# Designing a minibinder against a DUF6455 protein

The target is a DUF6455 domain-containing protein from Rhodobacterales.

Target sequence: MTIREALGSFYAVREARLGQMGDMLDITGAMTALERGLCGDSELQSAVIRCLNCRNDEACKAWLAKAEHGAPPPSFCPNAQLFDGLRPR

Starting minibinder: MKVPRRYRKKVRKVVKEKGLSDEDFEAVIKVIEEFNRSLSRYLKAAEEGSRSMMEVAFREVLAFIKAL

Every effect on binding described here comes from a computational score of the interface rather than an experiment, and the structures are computed too.

## The face of binder helix 2

What does Leu39Ile + Val61Ile do to the starting binder? The mutant ranks worse, so the start remains the working design. Binder position 39, in helix 2, trades target Leu52 for Leu18, while position 61, in helix 3, stays against target Phe10. The binder shifts, and its Ser38 loses a hydrogen bond to target Glu15. Both changes preserve hydrophobic character, so the difficulty may be one of shape.

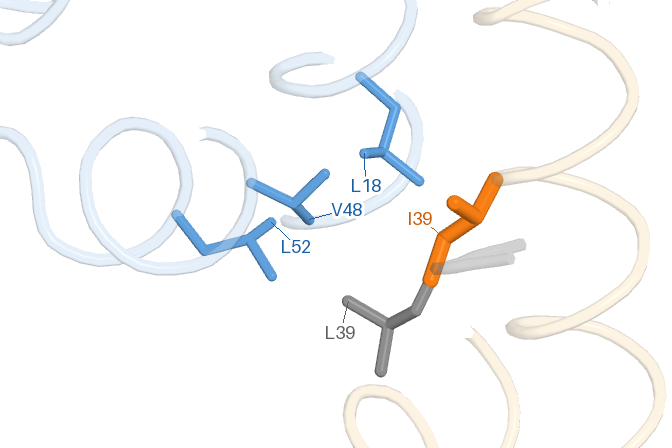
Leu39Ile is shown with the old side chain in gray, the new one in orange, and target Leu18, Val48 and Leu52 in blue. In every panel, a dashed line is a polar contact in that particular model; the text follows the consensus of the predictions, so the two can differ.

How does the binder respond to the added charges of Tyr42Arg + Ser50Glu? Predicted affinity is about the same, and the pair is not kept. Binder Tyr42 hydrogen-bonds to the target backbone at Leu18 and Gly22 and lies against target Met21, Leu25 and Leu44. In a shifted pose, arginine instead forms a salt bridge with target Glu15, which may compensate. Binder position 50 makes no lasting contact either way.

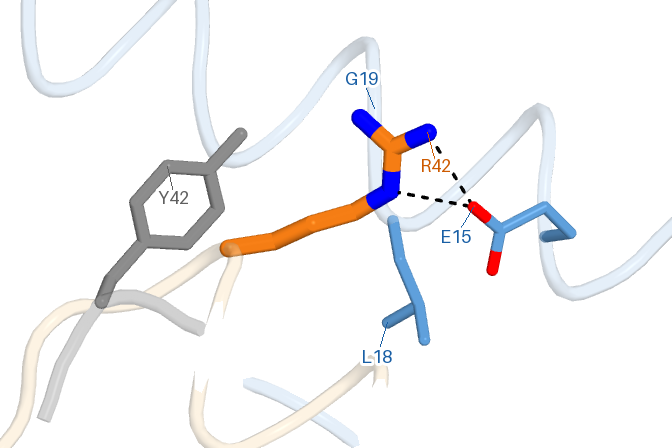
Tyr42Arg appears beside target Glu15, Leu18 and Gly19, with the old binder laid onto the new pose.

What about Ala27Asp + Val31His, earlier in helix 2? This mutant is far inferior by the score. Binder Asp27 turns a simple contact with target Arg4 into a salt bridge, and His31 touches target Leu7 as valine does. However, the pose moves, and binder Glu34 leaves target Tyr11. A polar ring may suit the leucine poorly, and a new salt bridge is evidently no guarantee of improvement.

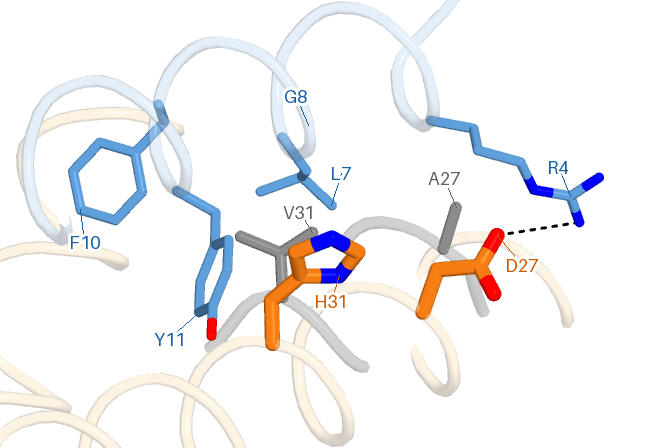
Ala27Asp and Val31His are shown with target Arg4, Leu7, Phe10 and Tyr11.

## The binder's loop and its flanking helices

What follows from Ala46Pro + Met53Leu, in the loop and helix 3? Predicted affinity increases, and this becomes the working design. Binder Ala46 only grazes target Asp41, whereas proline rests on target Glu35. Position 53 moves from polar target Gln45 to Leu44, a natural partner for leucine. The binder also resettles, bringing its Phe35 onto target Leu18 and its Leu39 onto target Val48. A stiffer loop, better hydrophobic packing or both could be responsible.

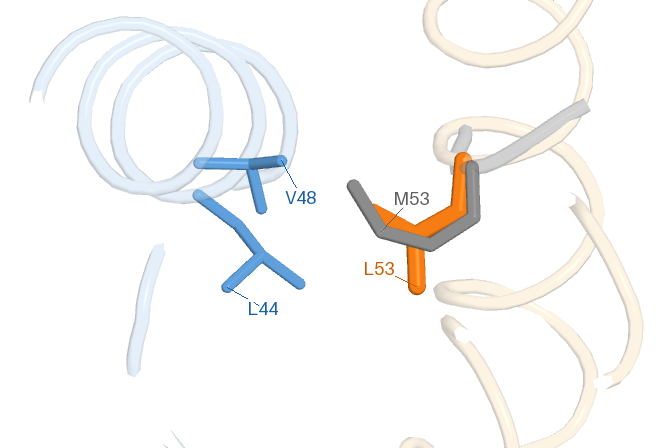
Met53Leu is shown near target Leu44 and Val48, with the old binder superimposed on the new pose.

How does Val31Tyr + Lys44Gly fare? The predicted effect is strongly negative. Binder Tyr31 keeps valine's contact with target Leu7 and extends to Gly8 and Tyr11. In the binder's loop, glycine gives up most of lysine's packing against target Met31 and Glu35, and Pro46 also comes away from that glutamate. Removing a long side chain and loosening the backbone may unseat the loop, though neither change is tested alone.

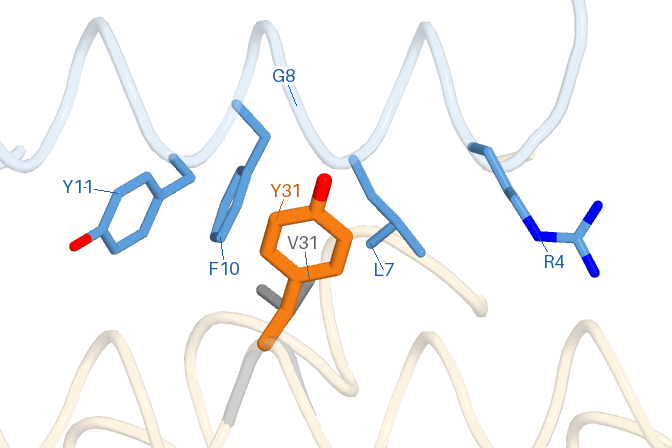
Val31Tyr is drawn among target Leu7, Gly8, Phe10 and Tyr11.

What happens with Glu60Met + Phe64Leu in helix 3? Predicted affinity decreases sharply. Binder Met60 retains target Leu52 and adds Phe10, while Leu64 touches the same target residues as phenylalanine: Ala6, Leu7 and Phe10. Elsewhere, binder Leu20 loses target Ile3 and binder Pro46 loses target Glu35. Leucine may fill the space less fully than an aromatic ring, or position 60 may prefer a polar side chain.

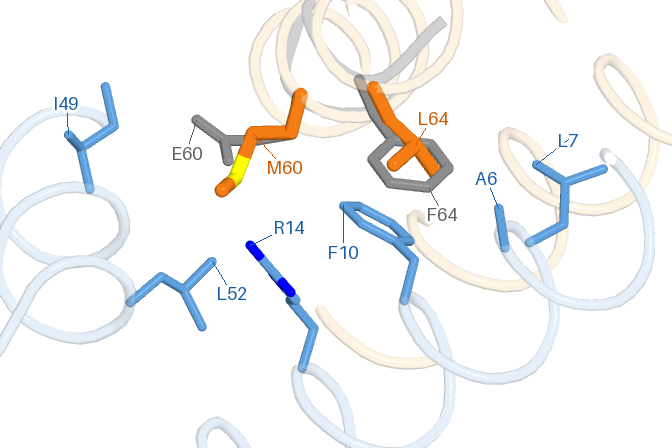
Glu60Met and Phe64Leu appear with target Ala6, Leu7, Phe10 and Leu52.

And if the pair is Glu34Trp + Phe64Tyr? It ranks worse than the working design. Binder position 34 stays on target Tyr11. Tyr64 gains a hydrogen bond to the backbone of target Ala6 but loses target Leu7, and binder Leu68 parts from target Ile3. Accommodating the hydroxyl may draw the ring out of its hydrophobic seat, although the tryptophan could also contribute.

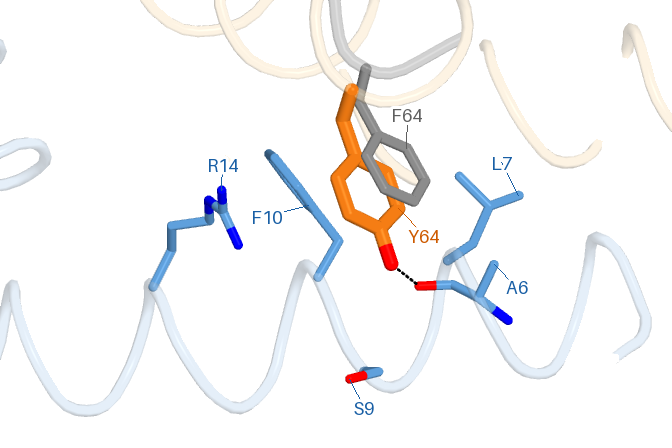
Phe64Tyr is shown beside target Ala6, Leu7, Ser9 and Phe10.

What comes of removing hydroxyls with Ser38Ala + Ser52Ala? The pair is predicted to be advantageous, and both alanines join the working design. Binder position 38 surrenders its hydrogen bond to target Tyr11 and now hardly meets the target. Position 52 loses its side-chain hydrogen bonds to target Asp41 and Gln45, yet nestles against both and keeps a backbone hydrogen bond to Gln45. Alanine favors helices and is cheaper to take out of water than serine, which may outweigh the lost bonds.

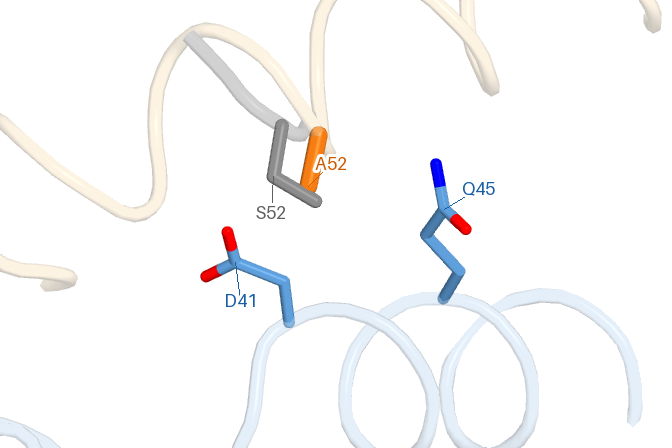
Ser52Ala is shown with target Asp41 and Gln45.

## Around target Arg14, Leu18 and Leu52

Where does Phe35Trp + Tyr42Asn land? It is inferior by the score. Binder Trp35 keeps target Tyr11, Arg14 and Leu18 but exchanges Phe10 for Leu52. In the working design, binder Tyr42 now hydrogen-bonds to target Glu15 and covers Leu18 and Gly19, of which asparagine reaches only Leu18. The shorter side chain probably leaves this surface less well covered, and tryptophan may be too bulky.

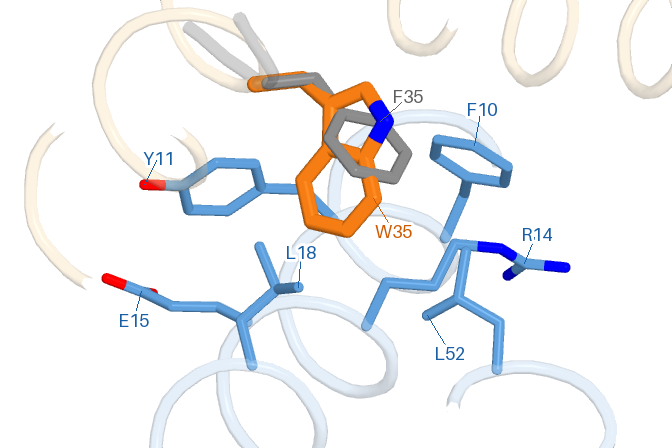
Phe35Trp appears among target Phe10, Tyr11, Arg14, Leu18 and Leu52.

How do the aromatic rings of Val56Trp + Glu60Phe affect helix 3? They are predicted to be very damaging. Binder Val56 touches target Gln45 and Val48, but tryptophan retains only Gln45. Phe60 keeps target Leu52 and adds Phe10. Nearby, binder Glu55 loses its hydrogen bond to target Gln45, and binder Ala52 no longer packs there, suggesting that the extra bulk disturbs a close fit.

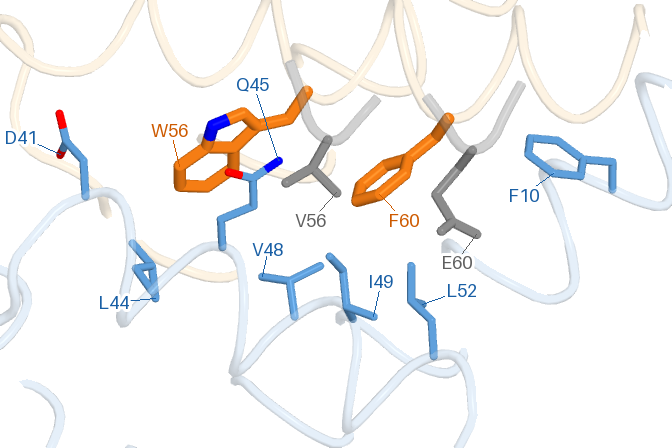
Val56Trp and Glu60Phe are drawn with target Phe10, Gln45, Val48 and Leu52.

What is the effect of Phe35Leu + Glu60Gln? The mutant ranks better and becomes the working design. Binder Leu35 only brushes target Phe10, Tyr11, Arg14 and Leu18, where phenylalanine makes firm contact. Gln60 stays on target Leu52 and gains a hydrogen bond to target Arg14. A neutral amide may sit more comfortably than a charge beside leucine, and the smaller residue at 35 may relieve crowding.

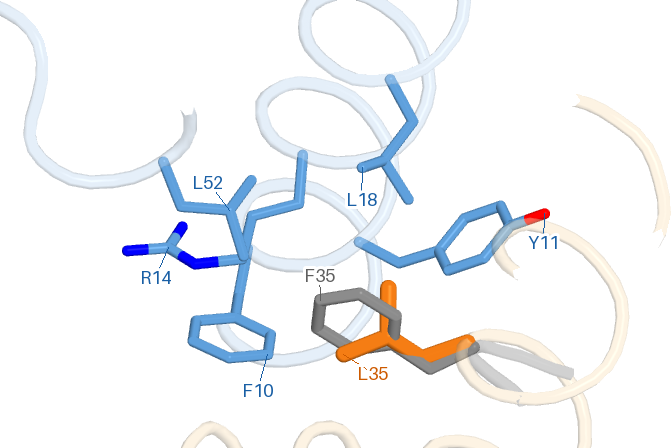
Phe35Leu is shown with target Phe10, Tyr11, Arg14 and Leu18.

## Along target Tyr11 and Glu15

How does tyrosine at 31 behave in the combination Val31Tyr + Glu34Leu? The predicted effect is roughly neutral, and the working design stays as it is. Binder Tyr31 spans target Leu7, Gly8 and Tyr11, in place of valine's Leu7 and Phe10, while position 34 remains on target Tyr11. This points toward Lys44Gly as the problem in the earlier Val31Tyr mutant, although the surrounding design has since changed.

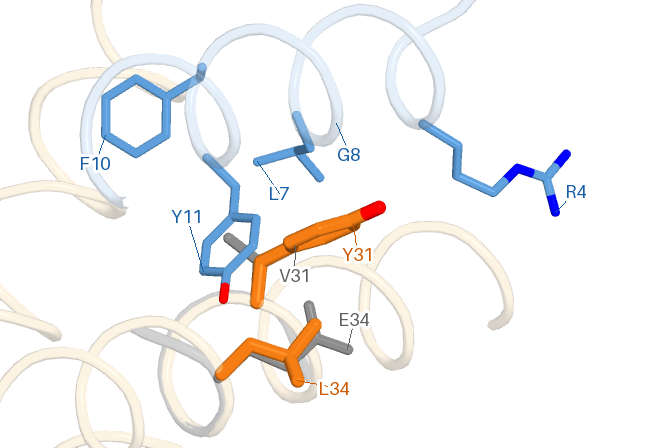
Val31Tyr and Glu34Leu appear beside target Leu7, Gly8, Phe10 and Tyr11.

What do the valines of Ala38Val + Arg41Val do? They are predicted to be tolerated, with no clear gain, and are not adopted. Binder Val38 meets target Glu15 more fully than alanine does, while position 41 loses its faint contact with that residue. The hydrogen bond from binder Gln60 to target Arg14 also disappears, so it may not be essential.

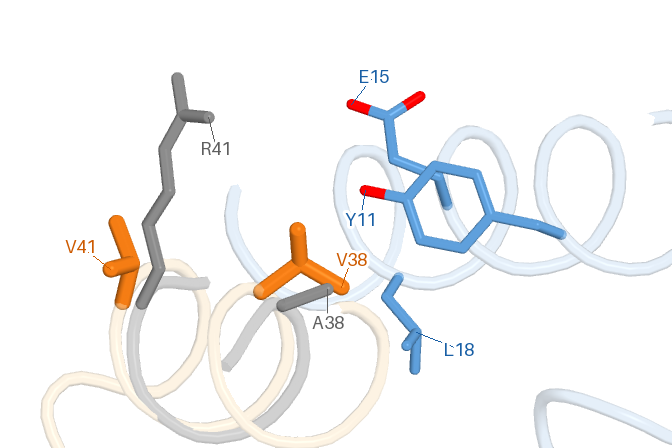
Ala38Val and Arg41Val are shown near target Tyr11, Glu15 and Leu18.

What if tyrosine and valine trade places in Tyr42Val + Val56Tyr? The mutant ranks far worse. Binder Val42 keeps target Leu18 but loses Gly19 and the hydrogen bond to Glu15. Tyr56 extends beyond target Gln45 and Val48 to Ile49 and Leu52, yet binder Ala52 loses its backbone hydrogen bond to target Gln45. As in earlier mutants, too little reach at 42 and too much bulk at 56 are both plausible causes.

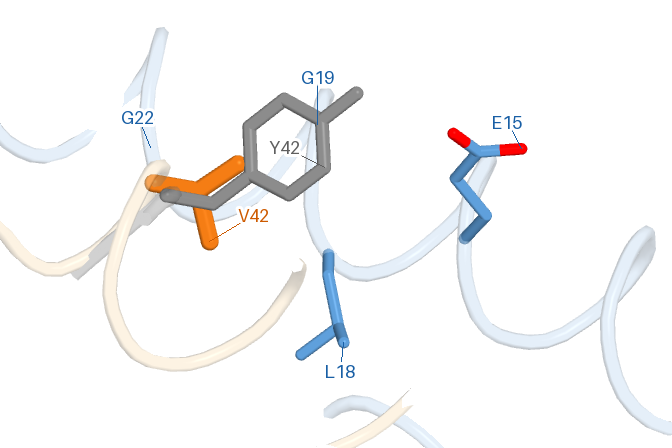
Tyr42Val is drawn with target Glu15, Leu18, Gly19 and Gly22.

## The edges of the interface

How does Glu23Arg + Leu53Phe compare with the working design? It ranks about level and is set aside. Binder position 23 swaps a salt bridge with target Arg4 for a close approach of like charges, while Phe53 stays on target Leu44. Binder Lys44 gains a hydrogen bond between its backbone and that of target Glu35. The salt bridge may be worth little, or gains elsewhere may offset its loss.

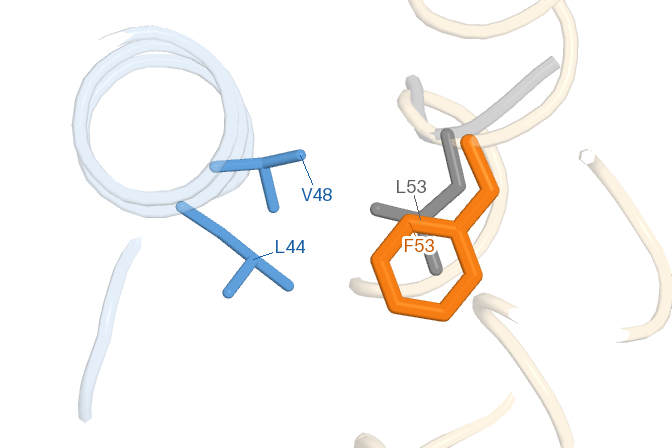
Leu53Phe is shown next to target Leu44 and Val48.

What results from Glu34Leu + Pro46His? Predicted affinity is essentially unchanged, and neither change is carried forward. Binder Leu34 keeps glutamate's contact with target Tyr11. Histidine, like proline, touches target Gly37, but exchanges target Glu35 for Arg36, suggesting some latitude in the loop. Binder Gln60 again loses its hydrogen bond to target Arg14 without evident cost.

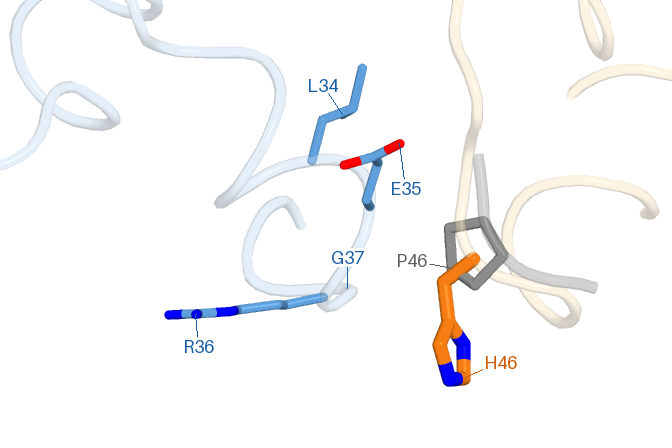
Pro46His appears with target Leu34, Glu35, Arg36 and Gly37.

## The interface as a whole

The best design carries Phe35Leu + Ser38Ala + Ala46Pro + Ser52Ala + Met53Leu + Glu60Gln. It ranks far better than the start, and its interface is predicted with confidence.

Its sequence is: MKVPRRYRKKVRKVVKEKGLSDEDFEAVIKVIEELNRALSRYLKAPEEGSRALMEVAFRQVLAFIKAL

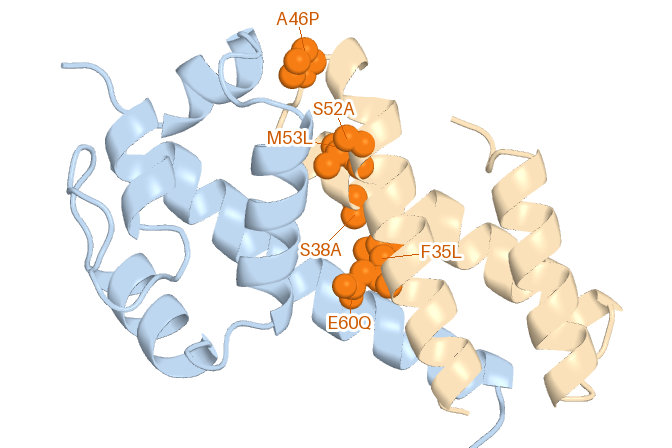
The final complex is shown with the target in pale blue, the binder in pale orange, and side chains that differ from the start as orange spheres.

Because every mutant pairs two changes, the preferences of single positions are inferences. The predictions favor a hydrophobic binder face over target Ile3, Ala6, Leu7 and Phe10, supplied by binder Leu20, Val28, Val31, Val61, Phe64 and Leu68. Further along, binder Leu39, Leu53 and Val56 cover target Leu18, Leu44 and Val48. Binder position 42 seems to need a long side chain with a polar tip that reaches target Glu15, as tyrosine and arginine do.

Elsewhere on the binder, the predictions favor leucine at 35 together with neutral, polar glutamine at 60, and alanines at 38 and 52. They also favor a loop in which Lys44 lies against target Met31 and Glu35, with proline or histidine at 46. Binder positions 23, 34 and 41 appear more forgiving.

The changes to avoid, on this evidence, are large aromatics at 56, hydrophobic replacements at 60, short side chains at 42, glycine at 44, and leucine or tyrosine in place of Phe64. Against this target, predicted affinity seems to depend more on side chains that fit their space than on added bulk or extra polar bonds.